# Reading a minibinder interface on maltose O-acetyltransferase

A tyrosine on one strand of maltose O-acetyltransferase offers a binder both a flat ring to lean on and a hydroxyl to hydrogen-bond with. This enzyme is our target, and the binder is a helical miniprotein of 69 residues. All structures and changes in binding here come from prediction, not experiment.

Target sequence: MLPDKLQNQIIDQNQRLIQHLNSGQHTQAEVRQLVGEITGQTIDDSVEIRLPFYSDYGRNLKIGREVFINSNAMMVDLGGITIADHALIGPGAYLISVNHYLDVDKRRGVTLKPVHIGKNAWIGARAVVLPGVSVGENTVVAAGAVVSKNVAANTVVAGVPAKVIKILENHKEEI

Starting binder: SDDFSPEQQALVNEFLAEAIDFFGSGNRDRDAKRARWAELREELGVPETEELAEMREELISVMAYAHSR

Predicted starting complex, target first:
């Protein structure tokens, strides 16, 4: 955890980068370069990120190859967010890695609980993934779901709180 | 089981949509959202449970934080 002053400087810089990213017209190559500045990583050329795009910190967000992020996604990444290869993030989805301890009005503390979106997972429109949740590989989170617990690979989850409604078949053969 | 009933899910969905707009507009008054939750419960006829109150607090906390930046 960085010292509070340095962390606030990163947050302030990120807000300026986010405002710039979400203003004017950008090609996808320009979007990837600006998100690269936001995250501190080289964004793979296969990634597409539609705007507007939001993050609170930027530096703790990792984006894999072949990822697609639709418009209005909110990344609360101070606690860490990993979006693995081939994942699809639906429009208006919230990925949230920060919570408060009990809301103590005079002394506000936060807990940092990373979010992991597995390979080829699909986060539906306006879904909310809560702090500390891992969504397994190939899993589909239905539109509007609120995911409060880890989700196994190869499932479909839906509802509030999200529950498994289907198991996806894995057609890989072992030889 | 810990599944929410359809009425409990409706409460959470309506509250979440309102909370997103409320915090997204820059309002930071968490107690106003707690009061609004209670109003929605009365309007929808949904008794409070420990699980619902925990969901309320989680959603207030994460949405307030998400929009504080």
């Amino acid at each position: 955890m960085l010292p509070d002053k340095l962390q606030n400087q990163i947050i302030d810089q990120n807000q300026r980068l986010i405002q710039h990213l979400n203003s004017g017209q950008h090609t996808q190559a320009e979007v990837r370069q600006l998100v690269g500045e936001i995250t501190g990583q080289t964004i793979d050329d296969s990634v597409e990120i539609r705007l507007p795009f939001y993050s609170d910190y930027g530096r703790n967000l990792k984006i894999g190859r072949e990822v697609f992020i639709n418009s209005n996604a909110m990344m609360v990444d101070l606690g860490g967010i990993t979006i693995a290869d081939h994942a699809l993030i639906g429009p208006g989805a919230y990925l949230i890695s920060v919570n408060h301890y009990l809301d103590v009005d005079k002394r506000r503390g936060v807990t940092l609980k990373p979010v992991h979106i597995g390979k080829n997972a699909w986060i539906g429109a306006r879904a909310v993934v809560l702090p500390g949740v891992s969504v397994g590989e190939n899993t589909v989170v239905a539109a509007g779901a609120v995911v409060s617990k880890n989700v196994a690979a190869n499932t479909v989850v839906a509802g509030v709180p999200a529950k498994v409604i289907k198991i996806l078949e894995n057609h890989k053969e072992e030889i | 089981s810990d599944d929410f009933s359809p009425e409990q899910q409706a409460l959470v969905n309506e509250f979440l949509a309102e909370a997103i707009d409320f915090f997204g507009s820059g309002n930071r008054d968490r107690d106003a959202k707690r009061a609004r939750w209670a109003e929605l419960r009365e309007e929808l006829g949904v008794p409070e449970t420990e699980e619902l109150a925990e969901m309320r607090e989680e959603l207030i906390s994460v949405m307030a934080y998400a929009h504080s930046r």

That tyrosine is the target's Tyr94, and the binder's third helix lies across it and its neighbours. Each step makes replacements in the template, meaning the best binder so far.

## Helix 3 and its flanks

What happens with Asp3Pro in the binder's opening loop and Ser61Ala in helix 3?

Result: Predicted binding is far weaker, and the template stays. Proline cannot keep Asp3's salt bridge to target Lys163, and alanine lacks serine's hydroxyl for hydrogen bonding to target Asn99 and the His100 backbone. The variant has no reliable placement, so the cause is uncertain.

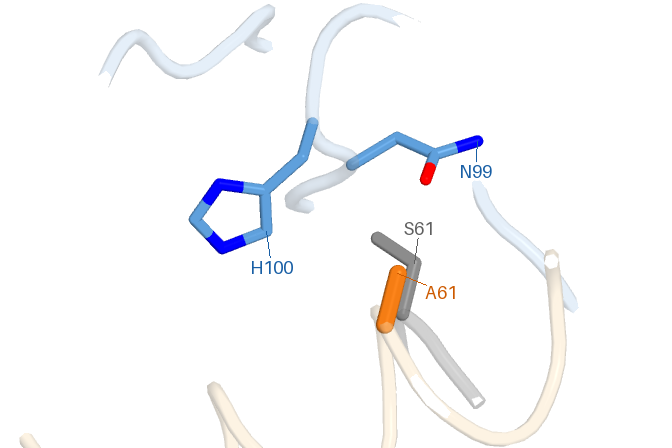
Ser61Ala beside target Asn99 and His100, with the old side chain gray, the new one orange and target residues blue. Throughout, dashed lines are the polar contacts of just the one model drawn; the discussion ignores those that don't recur across predictions.

How does the binder's far end respond to Tyr65Met and Arg69Phe?

Result: The pair is predicted to impair binding and is dropped. Tyr65 hydrogen-bonds to target Asp56 and nestles against Val76, Val98, His100 and Val110. Methionine keeps the last three and adds target Tyr101, but loses Asp56 and Val76. Phe69 reaches beyond Asp56 to target Gln15, Ser55 and Met74, and binder Gln9 gains a hydrogen bond to the target's Val160 backbone, apparently without making up the loss.

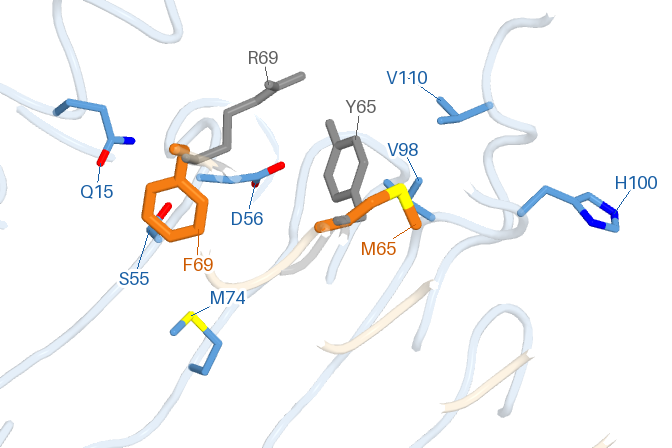
Tyr65Met and Arg69Phe among target Gln15, Asp56, Met74, Val98 and His100.

What about two new tyrosines, Arg30Tyr in helix 2 and Val62Tyr in helix 3?

Result: They are predicted to destabilize the complex greatly, and neither is kept. Arg30 only grazes target His100, whereas Val62 fits against target Ile96, Leu130 and Pro131. A tyrosine may be too large for that nonpolar patch, though no trustworthy bound structure emerges to confirm it.

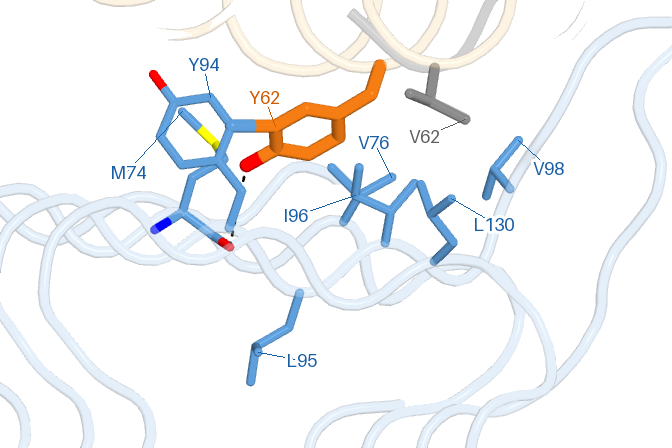
Val62Tyr with target Tyr94, Ile96, Val98 and Leu130.

Suppose helix 3 takes Glu58Gln and Tyr65Ile?

Result: Predicted binding is weaker, so the template stands. Gln58 still touches target Leu130 but loses glutamate's hydrogen bond to Asn99. Of the tyrosine's target partners, the shorter Ile65 retains only Val98, and binder Ser61 lets go of the target's His100 backbone. Any of these losses could contribute.

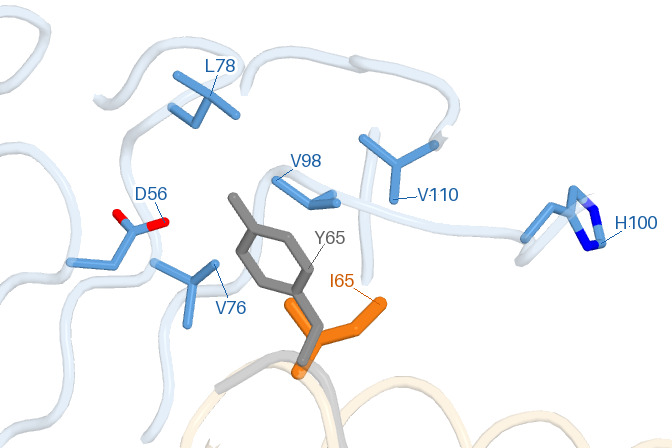
Tyr65Ile with target Asp56, Val76, Val98, His100 and Val110.

What follows from Arg34Gln in helix 2 together with Glu58Phe?

Result: This step is predicted to impair binding severely and is discarded. Arg34 has no lasting target contact, which points suspicion at position 58, where a bulky ring cannot hydrogen-bond to target Asn99. The variant's own contacts remain unresolved.

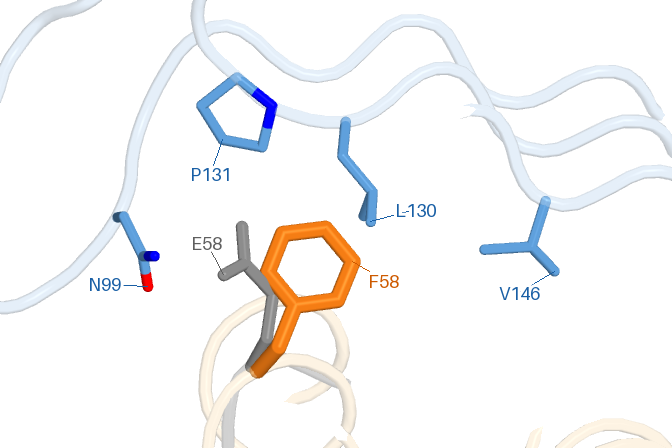
Glu58Phe overlaid on the template's pose, near target Asn99, Leu130, Pro131 and Val146.

And if Arg30Gln accompanies Ala66Ile, late in helix 3?

Result: Much weaker binding is predicted, leaving the template as it is. Ala66 sits directly against target Tyr94, where a branched side chain might push the helix away. With no dependable pose and a second replacement present, that is only an inference.

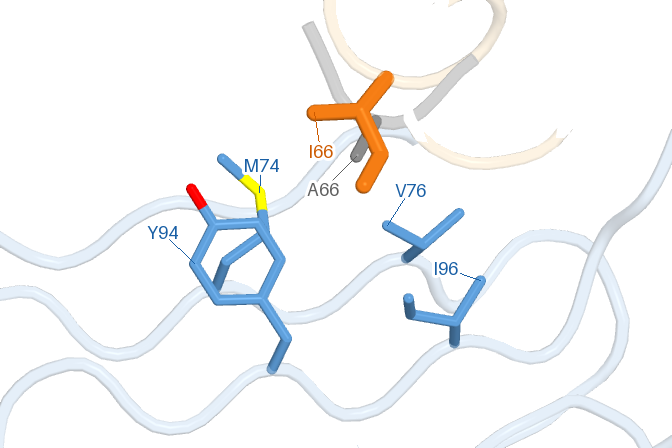
Ala66Ile with target Met74, Val76, Tyr94 and Ile96.

## The opening loop and its partners

How do Phe4Leu in the loop and His67Val in helix 3 fare?

Result: Together they are predicted to destabilize the complex sharply, and both are set aside. Phe4 rests on target Pro161, a common pairing of rings, while His67 both touches and hydrogen-bonds to target Tyr94. The new side chains cannot be placed with confidence, but neither offers a ring or a polar group.

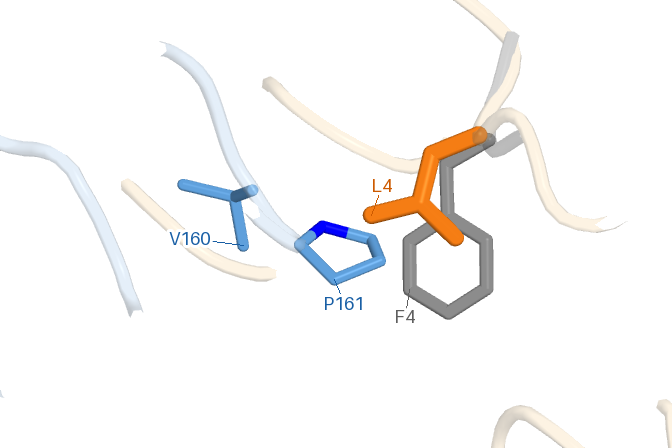
Phe4Leu overlaid on the template's pose, beside target Val160 and Pro161.

What do Asp3Glu and Arg30Asn do?

Result: Predicted binding is far weaker, and the template is retained. Glutamate preserves the charge that pairs with target Lys163, and Arg30 hardly meets target His100. These contacts do not explain so large a drop, and the variant yields no credible pose.

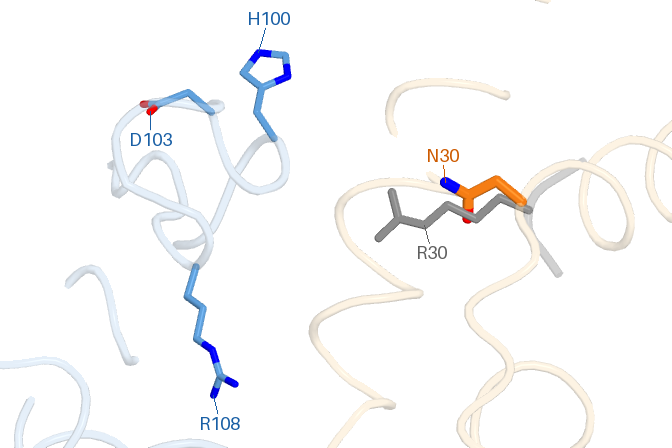
Arg30Asn near target His100, Asp103 and Arg108.

## The contact face of helix 3

Where does Glu58Arg lead when combined with Tyr65Met?

Result: The combination is predicted to impair binding heavily and is not adopted. It removes the side chains that bond to target Asn99 and Asp56, leaving the bound arrangement uncertain. Tyr65Met fares less badly alongside Arg69Phe, so Arg58 may add a penalty, or Phe69 may have softened one.

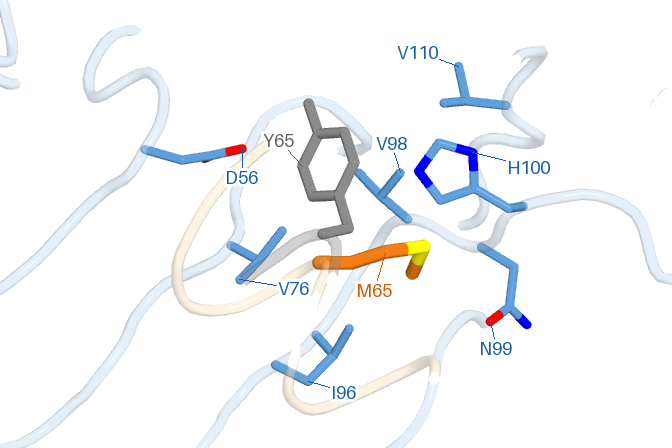
Tyr65Met with target Asp56, Val76, Val98, His100 and Val110.

What of Glu58His with Met63Ile, on the same helix?

Result: Binding is predicted to be weaker, and the template holds. His58 preserves the contacts with target Asn99 and Leu130. Ile63 keeps target Tyr94 but loses methionine's reach to Val128, which binder Leu16 now touches, and binder Val62 parts from target Leu130. Looser nonpolar packing is a plausible cause.

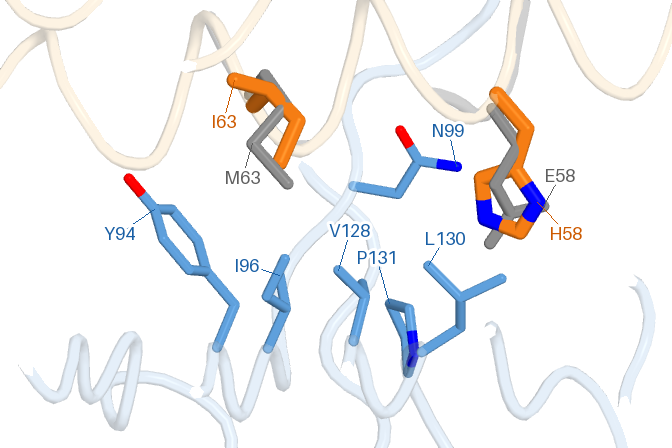
Glu58His and Met63Ile with target Tyr94, Asn99, Val128 and Leu130.

How does the complex take Arg30Lys and Tyr65Asn?

Result: The pair is predicted to destabilize it severely and is left behind. Lysine conserves the charge at position 30, but asparagine is probably too short to fill the tyrosine's space between target Asp56 and Val110. No settled pose is available to check this.

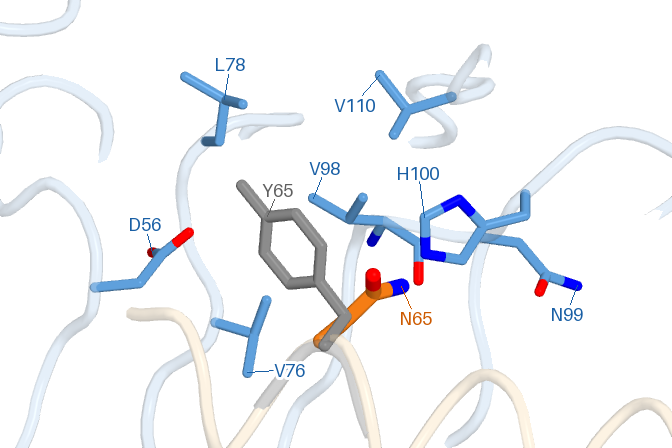
Tyr65Asn overlaid on the template's pose, among target Asp56, Val76, Val98 and Val110.

What changes with Arg30Ala and Met63Phe?

Result: Predicted binding becomes much weaker, so neither carries forward. Flexible Met63 lies against target Tyr94 and Val128, where a rigid ring may fit poorly. The variant's placement is unclear, and trimming Arg30 could matter too.

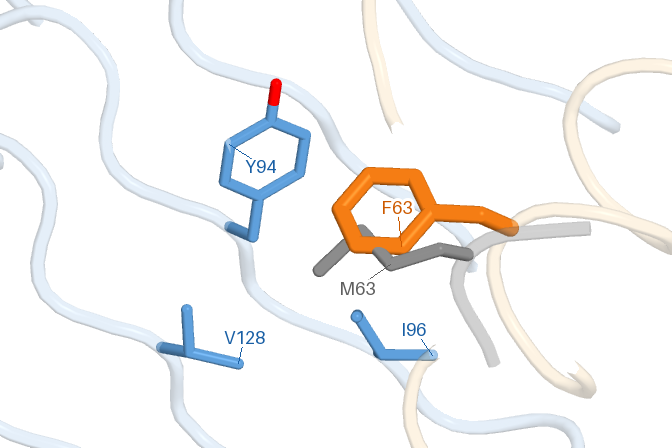
Met63Phe beside target Tyr94, Ile96 and Val128.

## Around the target's Asn99 and His100

What would you expect from Glu58Asn and Ser61Asp?

Result: They are predicted to impair binding greatly, and the template is unchanged. Both original residues hydrogen-bond to target Asn99. Asparagine shortens one side chain, and aspartate puts a charge near the target's His100 backbone. Either might be costly, but there is no convincing pose to tell us.

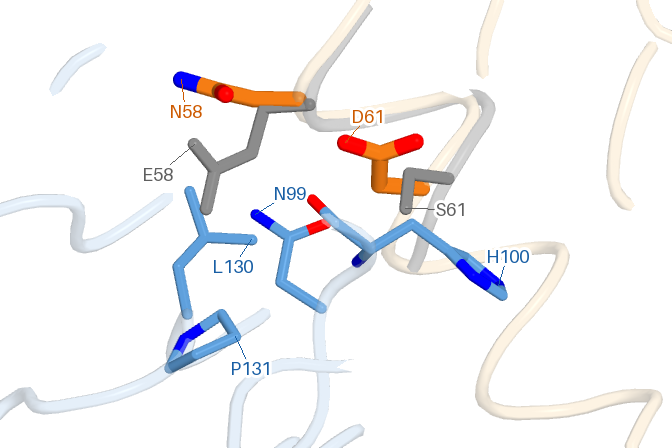
Glu58Asn and Ser61Asp overlaid on the template's pose, with target Asn99, His100, Leu130 and Pro131.

And from Arg30Trp and Ser61Gly?

Result: This pair is predicted to stabilize the complex and enters the template. Tryptophan lies against target His100, which arginine only brushed. Glycine gives up serine's hydrogen bonds and scarcely meets target Asn99 or His100, so those bonds appear dispensable here. The gain may come from the broad ring, the room glycine leaves, or both.

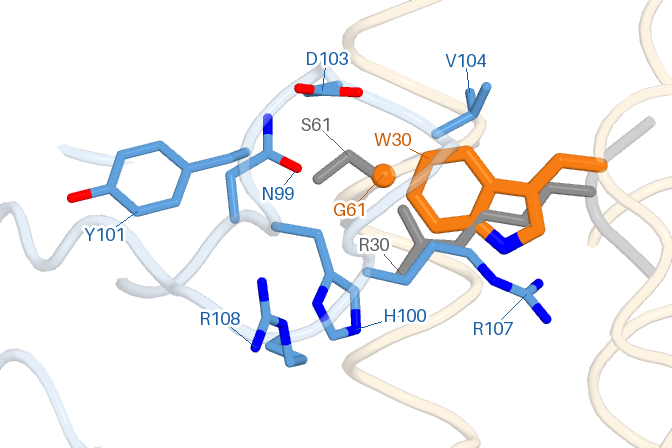
Arg30Trp and Ser61Gly with target Asn99, His100, Tyr101 and Arg107.

## The rim near the target's Val160

What comes of Asn13Ala in helix 1 and Arg28Gln in the following loop?

Result: Predicted binding is stronger than that of the Trp30 and Gly61 template, and both replacements are kept. Asn13 skims target Gly144 and Val160, while Ala13 makes no persistent contact, nor does either residue at position 28. Elsewhere, binder Met55 regains contact with target Pro161, binder Gln9 leaves target Val160, and binder Arg34 approaches the like-charged target Arg107. These mixed shifts offer no clear explanation.

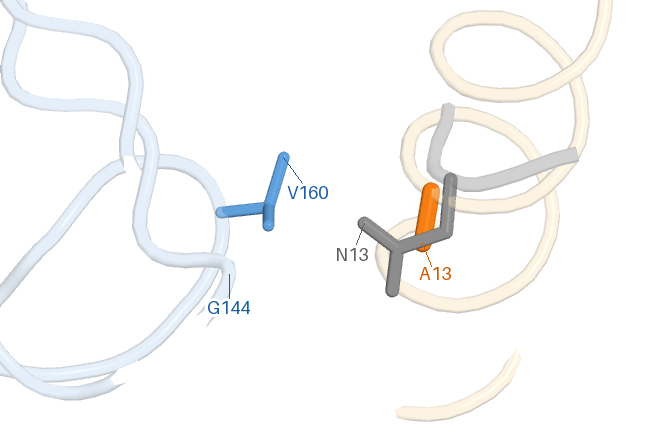
Asn13Ala near target Gly144 and Val160.

## The whole interface

The best design carries Asn13Ala, Arg28Gln, Arg30Trp and Ser61Gly. Its predicted binding is far stronger than the starting binder's, and its interface is modelled with confidence.

Final binder: SDDFSPEQQALVAEFLAEAIDFFGSGNQDWDAKRARWAELREELGVPETEELAEMREELIGVMAYAHSR

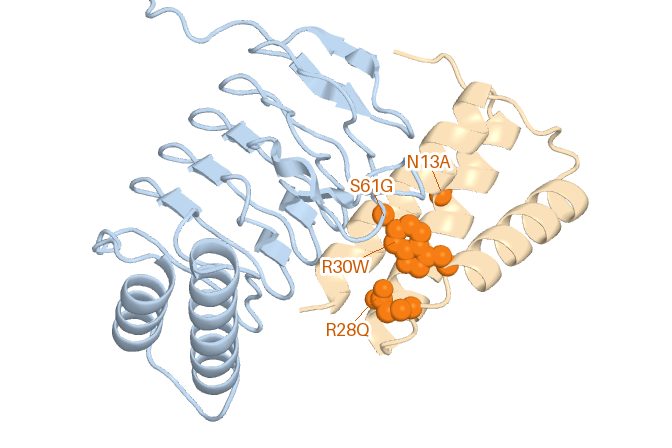
The final complex, with the target pale blue, the binder pale orange and side chains that differ from the start as orange spheres.

So what does this target want? Because replacements come in pairs, lessons about single positions are inferences. The predictions favor a third helix with tyrosine at 65, bonding to target Asp56 while covering nearby valines, and compact valine at 62 against target Ile96, Leu130 and Pro131. Around target Tyr94 they favor the binder's flexible Met63, small Ala66 and hydrogen-bonding His67, supported by Ile20. Binder Phe4, Val12 and Met55 provide nonpolar cover for target Val160 and Pro161.

Near target His100, the predictions favor tryptophan at 30 together with glycine at 61. They also favor keeping binder Glu58, although its hydrogen bond to target Asn99 is absent from the final model. They argue against added bulk at 62 or 66, a branched or aromatic residue at 63, and giving up the tyrosine at 65.